Scientist: The target is an AB hydrolase-1 domain-containing protein from Actinomycetes: MSFVLIHGAGMGASCWDPLLPLLEGDTLAVDLPGRGRRRSADLRSLTLADSTAAVVADVEAANLEDIVLVAHSFAGVTAPPAMPALAGRLRHVVFLSAVVPTDGTRVIEQIDPDVRAAVEESIQGGVYRQDPVGATAMLCNDMDAEQTGWMIDQLVDDSAALLTESVDLSGLRADIPRTYVRLTKDACYPPELQERSAAVVGGDTVFLESGHMAMVTIPDQVAALLHRLSL

The starting design is a 78-residue minibinder: KLKKYLGKKLSKEEVKKVVEEFMKAMEEAVENLDEEGLEELFFLFIKIASQNPNITWSHIILILFFFQKMKKKLKKKR

Folding the sequences together gives this model.
């Protein structure tokens, strides 16, 4: 069995480092375009399809089968298009407090129109930059100082396409088991949006008591869940 | 002061007032060159937001961008 792990916005494969040693089986933590071994990608021209293609390419190159696929946060717009391409390889898809809007819409449309205009103005350069204080408050609310420092050091810029490109979630129609994991202390993706995203995903819902970065704060519980879903 | 909102269930009308109070407090922190206070206000808002379903993602995003604007303004005043 295999575990394929897809990071969210502003992150990279390294966000899974506390979890990976606890997983029994082959693991693949993908670096989406713009970080790690894909750091040369131009974020200003990156599309959501480019990110999905990277996932598919890495899975195929590693020749992985019987996969539990994990999509954290903004990876909720990346994993669904990969599901049809990987359908014969996937055992289960886990949406970890994942951003999954209404199919065919843009994530920024989850924001009220008057606030949306301000956000659009701030991202006209096509690059999204996380402020360290903002990230500490939203990502690290349940971390100690050492974890917080480490987490902030992992942050990178990302593409505005995550907010502004219309998503293609038609892959959710695939007959592949899925679980949405709701994080009860998440300060980044609020409970109402988690609930809406879970409804779009379908399947089962599980609650874990953690902030946004559960793979860092409660890696044992995340591993236990992933192992149960691999059976 | 604004800590009084911790643990309270806020109505939609109360949320509008709370957002305005935070923005005003952030402006005051900038006028007083109080960077620590500005950052503490942002952390406090996020904690209150995590406890309140009527504080939407739009409110969080608005405060985040306003906070970033205030940090820039504070650096220029220095």
């Amino acid at each position: 069995m295999s575990f394929v792990l897809i990071h969210g916005a502003g992150m990279g494969a390294s966000c899974w480092d506390p979890l990976l040693p606890l997983l029994e089986g082959d693991t693949l933590a993908v670096d989406l375009p713009g970080r790690g071994r894909r750091r040369s990608a131009d974020l200003r021209s990156l599309t959501l399809a480019d990110s999905t293609a990277a996932v598919v390419a890495d899975v195929e190159a590693a020749n992985l089968e019987d996969i539990v696929l994990v999509a954290h946060s903004f990876a909720g717009v990346t994993a669904p298009p990969a599901m049809p391409a990987l359908a014969g390889r996937l055992r289960h898809v886990v949406f970890l407090s994942a951003v999954v809007p209404t199919d065919g819409t843009r994530v920024i449309e989850q924001i009220d129109p008057d606030v949306r205009a301000a956000v659009e103005e701030s991202i006209q350069g096509g690059v999204y930059r996380q402020d360290p204080v903002g990230a500490t408050a939203m990502l690290c609310n349940d971390m100690d100082a050492e974890q917080t420092g480490w987490m902030i050091d992992q942050l990178v810029d990302d593409s505005a396409a995550l907010l502004t490109e219309s998503v293609d979630l038609s892959g959710l129609r695939a007959d592949i088991p899925r679980t949405y994991v709701r994080l009860t202390k998440d300060a980044c993706y609020p409970p109402e949006l988690q609930e809406r995203s879970a409804a779009v995903v379908g399947g089962d819902t599980v609650f874990l008591e953690s902030g946004h970065m559960a793979m860092v704060t409660i890696p044992d519980q995340v591993a236990a869940l992933l192992h149960r879903l691999s059976l | 002061k604004l800590k009084k909102y911790l643990g309270k269930k806020l109505s939609k009308e109360e949320v509008k007032k709370v957002v305005e109070e935070f923005m005003k407090a952030m402006e005051e922190a900038v006028e007083n060159l109080d960077e620590e206070g500005l950052e503490e206000l942002f952390f406090l808002f996020i904690k209150i937001a995590s406890q309140n379903p009527n504080i939407t993602w739009s409110h969080i995003i608005l405060i985040l961008f306003f906070f970033q604007k205030m940090k820039k303004k504070l650096k220029k005043k220095r």

How does it sit?

Colleague: The structures, and every verdict on whether binding rises, falls or holds, are computed rather than measured. Two binder helices meet the target, whose contact residues are all numbered above 100. Helix 2 lays Glu39, Phe42, Phe43 and Ile46 along the target's Val133 to Met138 stretch. On helix 3, Trp57 nestles among largely hydrophobic residues, Ser58 meets Asp112, and Ile61, Leu62 and Phe65 follow the target helix carrying Val115.

Scientist: What does Ile60Ala do in the first round?

Colleague: Ile60, on helix 3, only grazes the target's Met138. Computed binding stays about the same, so the starting design is kept. Alanine makes no lasting contact, which suggests that isoleucine's bulk adds little here.

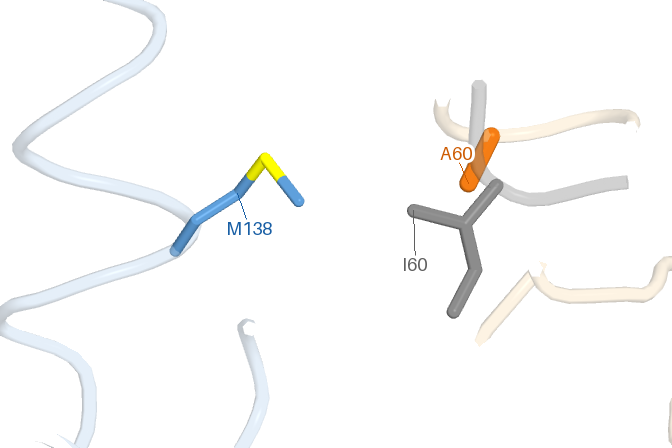
Ile60Ala beside the target's Met138, with the old side chain gray, the new one orange and target residues blue. The close-ups each come from a single predicted structure, whose polar contacts are dashed; the text goes by what most predictions agree on, which may be fewer bonds.

Scientist: And Phe43His?

Colleague: Phe43 rests against the target's Val133, Thr136 and Ala137. The predicted effect is positive, making this the best design so far. Histidine keeps Thr136 and Ala137 but leaves Val133, and the binder's Gln68 loses Asp131. A smaller, more polar ring may suit the spot beside a threonine, though the contacts alone don't explain the gain.

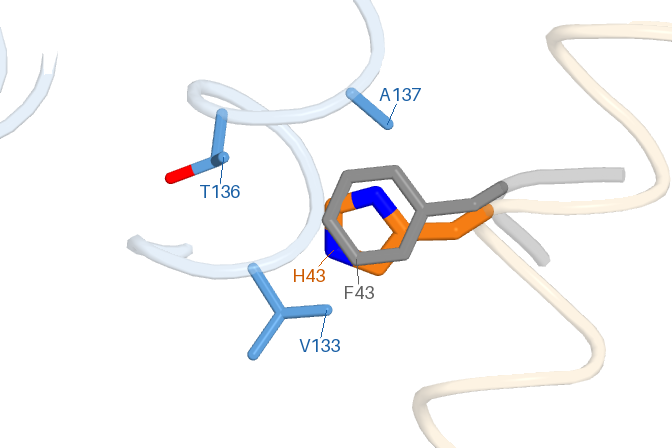
Phe43His with the target's Val133, Thr136 and Ala137.

Scientist: With His43 in place, what about Phe42Asn, Trp57Val and Ile61Phe together?

Colleague: Phe42 covers the target's Gly134 and Ala137, and Ile61 touches Ile111 and Val115. Trp57 contacts Val107, Gln110, Ile111, Tyr189, Pro190 and Leu193, and hydrogen-bonds to the Cys188 backbone. Computed binding goes down sharply, and the binder has no reliable placement. Valine can neither fill tryptophan's space nor supply its side-chain hydrogen bond, but any of these substitutions could contribute.

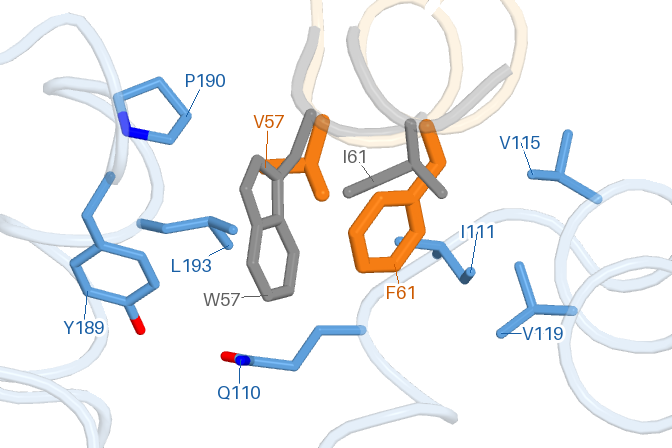
Trp57Val and Ile61Phe laid onto the earlier design's pose, near the target's Ile111, Val115, Tyr189 and Pro190.

Scientist: How does Phe67Trp fare?

Colleague: Phe67, on helix 3, leans on the target's Val133. The predicted effect is negative. Tryptophan reaches Asp131 as well, and some contacts form elsewhere, but the binder's Phe42 loses Ala137 and His43 loses both Thr136 and Ala137. The larger ring may nudge helix 2 out of place.

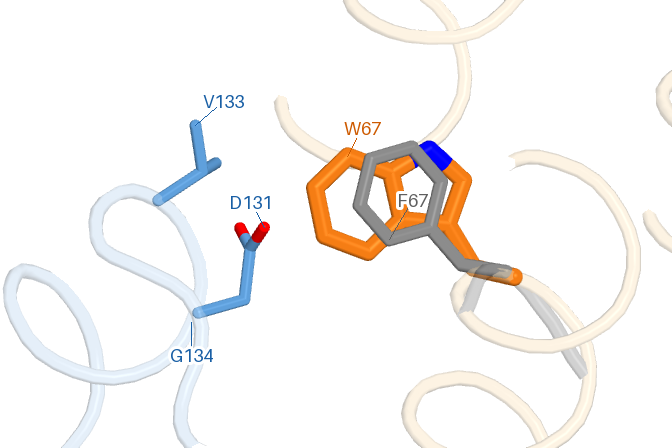
Phe67Trp near the target's Asp131, Val133 and Gly134, with the old binder laid onto the new pose.

Scientist: What comes of Phe42Leu, Ser58Asn and Ile61Leu?

Colleague: Ser58 hydrogen-bonds to the backbone of the target's Asp112, while Phe42 sits on Gly134 and Ala137, and Ile61 on Ile111 and Val115. Computed binding goes down. Asn58 adds a hydrogen bond to the Asp112 side chain, but Leu42 moves to Val133, Leu61 gives up Val115, and Trp57 loses Tyr189. The lost packing plausibly outweighs the new bond.

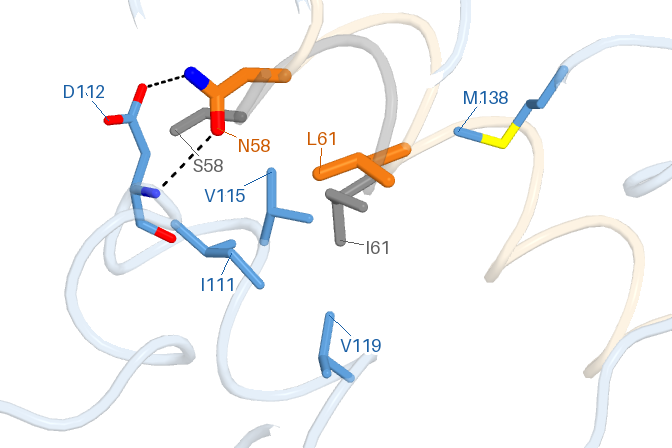
Ser58Asn and Ile61Leu with the target's Ile111, Asp112 and Val115.

Scientist: And Ile46Phe with Ser58Pro?

Colleague: Ile46 lies against the target's Ala137 and Met138, and Ser58 holds the Asp112 backbone. The predicted effect is strongly negative, with no dependable pose. Proline cannot donate a hydrogen bond and phenylalanine may crowd the target helix, so either could be responsible.

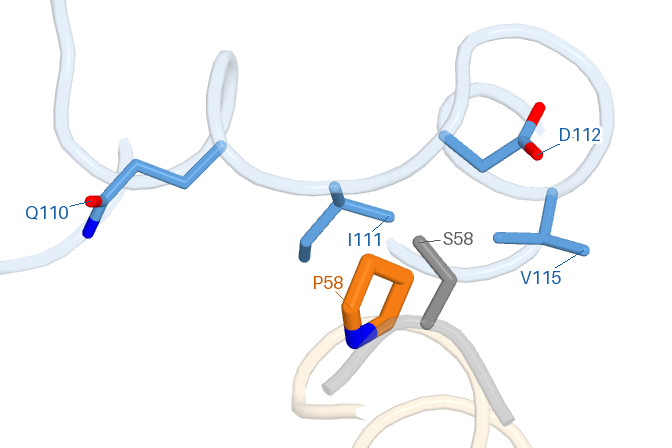
Ser58Pro with the target's Gln110, Ile111, Asp112 and Val115.

Scientist: What about Phe42Tyr alone?

Colleague: The Phe42 ring lies over the target's Gly134 and Ala137. Computed binding goes far down, and no convincing complex emerges. Tyrosine adds only a hydroxyl, so that group perhaps lacks room or a polar partner so close to the target helix.

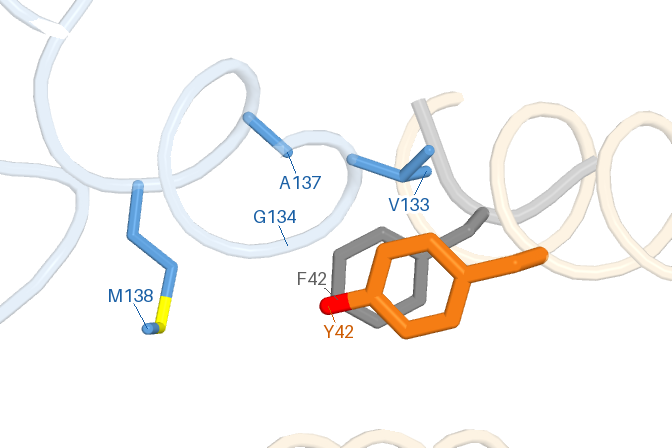
Phe42Tyr with the target's Val133, Gly134, Ala137 and Met138.

Scientist: The next round combines Trp57Thr, Phe67Tyr and Gln68Glu. What happens?

Colleague: Trp57 spans the target's patch around Ile111 and Pro190, Phe67 touches Val133, and Gln68 just brushes Arg129 and Asp131. There is a large negative predicted effect, and the binder's position becomes uncertain. Losing the broad tryptophan ring is a likely cause, although glutamate could also repel Asp131.

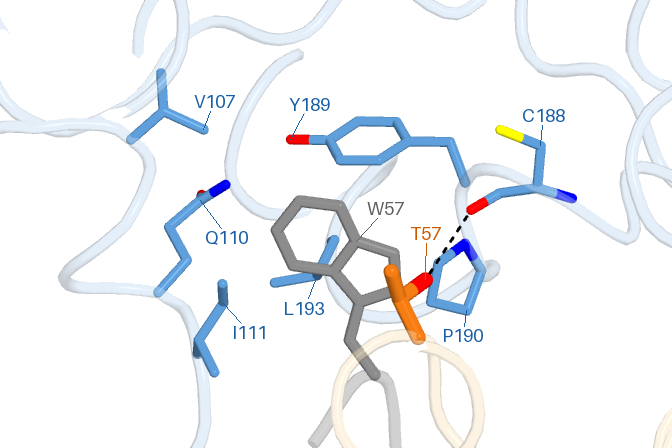
Trp57Thr among the target's Val107, Ile111, Cys188, Tyr189 and Pro190.

Scientist: How about Glu39Lys with Phe65His?

Colleague: Glu39 contacts the target's Val133, and Phe65 at this stage rests on Ser122. Computed binding goes down steeply, leaving no trustworthy pose to inspect. One substitution reverses a charge and the other makes a hydrophobic contact residue more polar, and their effects can't be separated.

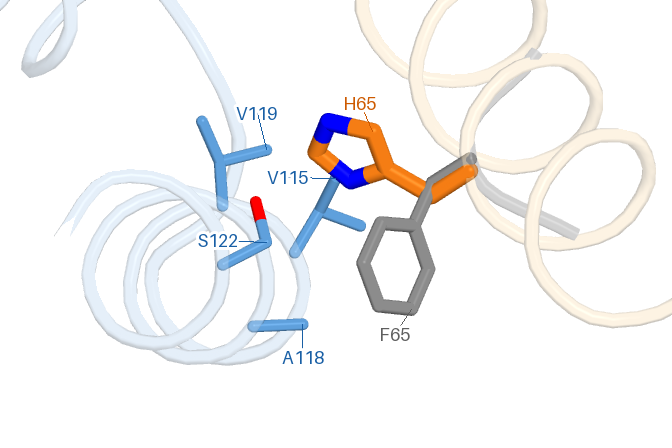
Phe65His laid onto the earlier design's pose, beside the target's Val115, Ala118, Val119 and Ser122.

Scientist: And Ile61Gln with Phe67Glu?

Colleague: Both old residues meet hydrophobic target side chains: Ile111 and Val115 for Ile61, and Val133 for Phe67. Here the predicted effect is negative. Gln61 retains only Ile111, Glu67 brings its negative charge near Asp131, and helix 2 loses some contacts while Phe42 gains Val133. Charge repulsion and poorer packing may both count.

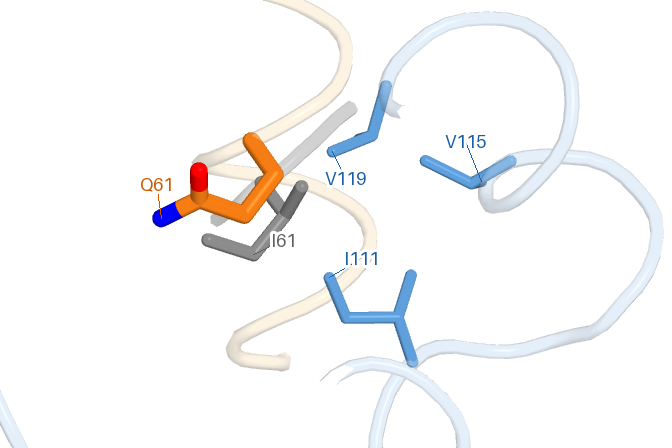
Ile61Gln with the target's Ile111, Val115 and Val119.

Scientist: What do Ser58Ala and Ile61Met do?

Colleague: Ser58 bonds to the target's Asp112 backbone, next to where Ile61 meets Ile111 and Val115. Computed binding goes down a long way, with no clear docking arrangement. Alanine lacks serine's hydroxyl, and flexible methionine may fit less snugly than branched isoleucine, but neither is tested alone.

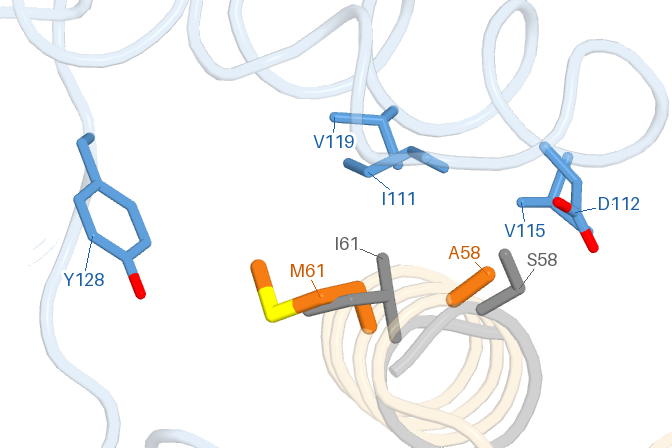
Ser58Ala and Ile61Met with the target's Ile111, Asp112, Val115 and Val119.

Scientist: And Trp57Met by itself?

Colleague: Trp57 bridges the target's Val107 to Ile111 segment and its Cys188 to Leu193 segment. The predicted effect is strongly negative, and the binder can't be placed reliably. This isolates position 57: even a sizeable hydrophobic replacement falls short, probably because the site needs the flat ring, its hydrogen bond, or both.

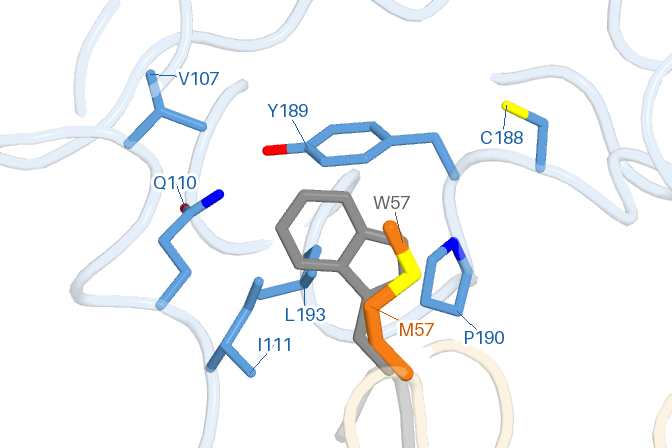
Trp57Met among the target's Val107, Ile111, Cys188, Pro190 and Leu193.

Scientist: What about Phe42Leu with Ile60Arg?

Colleague: Phe42 still covers the target's Gly134 and Ala137, while Ile60 skims Met138. Computed binding goes up sharply, and both substitutions join His43 in the best design so far. The binder shifts: Leu42 meets Asp131 and Val133, Leu62 gains Ala118 and Val119, His43 trades Thr136 and Ala137 for Val133, and Glu39 leaves Val133. Arg60 has no stable contact. The new seating may explain the gain, but leucine can't simply take the credit, since it also appears in an earlier combination that lowers computed binding.

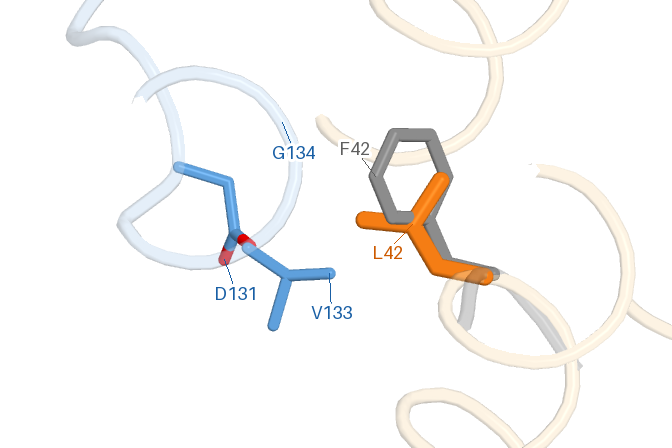
Phe42Leu near the target's Asp131, Val133 and Gly134, with the old binder laid onto the new pose.

Scientist: From there, how do Ser58Phe and Gln68Asp fare?

Colleague: Ser58 now hydrogen-bonds to both backbone and side chain of the target's Asp112, and Gln68 lightly touches Arg129, Gln130 and Asp131. The predicted effect is heavily negative, with no settled pose. Phenylalanine puts bulk where a small hydroxyl sits, and aspartate may repel Asp131. Either could disrupt the fit.

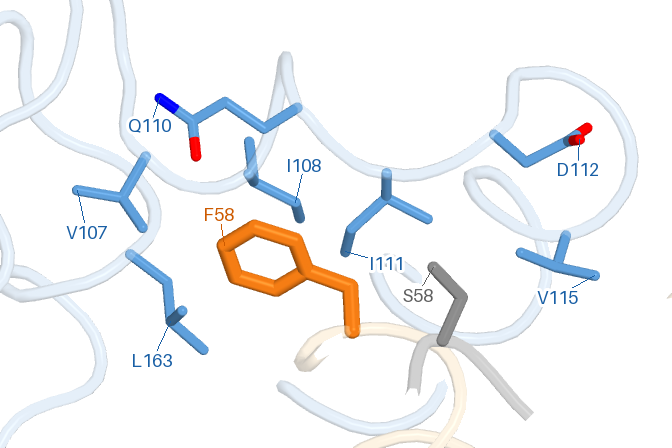
Ser58Phe with the target's Gln110, Ile111, Asp112 and Val115.

Scientist: And Lys3Glu, Ser50Thr and Leu62Phe?

Colleague: Neither Lys3, in a loop, nor Ser50, on helix 2, touches the target consistently, whereas Leu62 lies against its Val115, Ala118 and Val119. Computed binding goes up, so all three are carried forward. The binder moves again, with Thr50 reaching Lys185 and Phe62 only grazing Val115. Glu39 regains Val133, His43 returns from Val133 to Thr136 and Ala137, Leu42 loses Asp131, and Phe65 loses Ile123. Helix 2 may be better seated, though no single substitution can be credited.

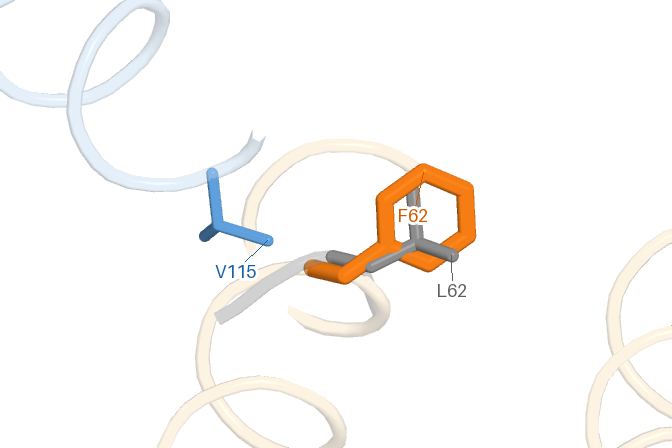
Leu62Phe beside the target's Val115, with the old binder laid onto the new pose.

Scientist: What does Phe66Tyr do?

Colleague: Phe66, on helix 3, has no persistent contact with the target. The predicted effect is positive, and Tyr66 enters the best design so far. It makes no lasting contact either, so the interface contacts don't explain the result.

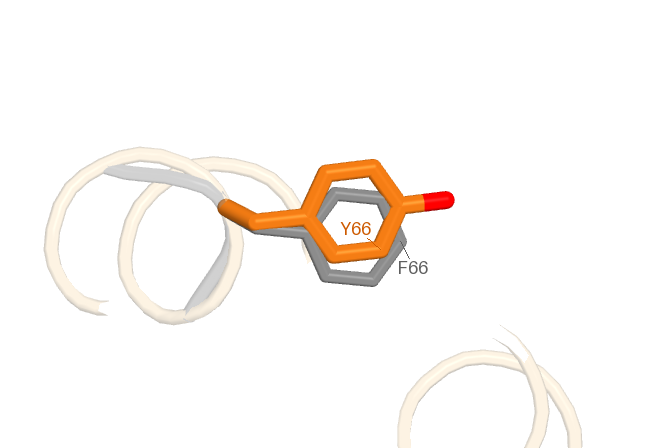
Phe66Tyr, with no target residue close enough to be drawn.

Scientist: And Glu39Leu?

Colleague: Glu39 rests against the target's Val133. Computed binding goes down, so glutamate stays. Leucine scarcely reaches Val133, and the binder's Gln68 loses Asp131. New contacts from Leu42 to Ala137, Thr50 to Ala187 and Arg60 to the Asp186 backbone apparently don't compensate. This position may be too exposed to favor a hydrophobic residue.

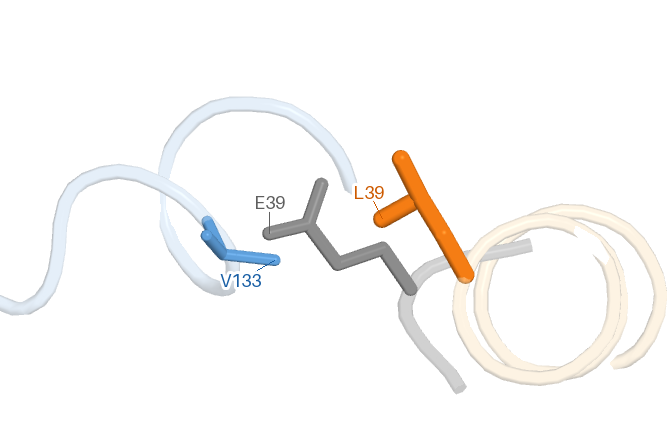
Glu39Leu beside the target's Val133.

Scientist: Which design is best overall?

Colleague: The one carrying Lys3Glu, Phe42Leu, Phe43His, Ser50Thr, Ile60Arg, Leu62Phe and Phe66Tyr. Its computed binding is far above the start's, and its interface is predicted with confidence.

Its sequence is: KLEKYLGKKLSKEEVKKVVEEFMKAMEEAVENLDEEGLEELLHLFIKIATQNPNITWSHRIFILFYFQKMKKKLKKKR

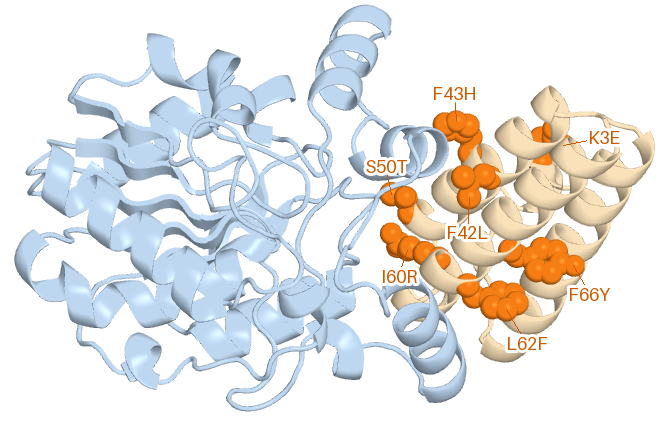
The whole final complex, with the target pale blue, the binder pale orange and side chains that differ from the start as orange spheres.

Scientist: So what does this target want from a binder?

Colleague: The predictions favor tryptophan at binder position 57, filling the patch around the target's Ile111 and Pro190 and bonding to the Cys188 backbone. Beside it they favor small, hydrogen-bonding Ser58 at Asp112, branched Ile61 on Ile111 and Val115, and hydrophobic Phe65 along Ala118, Val119 and Ser122. The evidence for those three, and for Ile46 on Ala137 and Met138, comes only from combined substitutions.

Around the target's Val133 to Ala137, they favor polar Glu39 and His43 alongside hydrophobic Phe67, with Leu42 favored when paired with Arg60. In the final model, Arg60 bonds to the Ala187 backbone and touches Pro190, Thr50 meets Lys185, Phe62 meets Val115, Leu64 covers Met138, and Lys71 forms a salt bridge with Asp131.

The predictions argue against shrinking Trp57, enlarging the rings at 42 or 67, or putting leucine at 39. Less directly, they also disfavor replacing Ser58 or Ile61, and placing acidic side chains at 67 or 68, near the target's Asp131.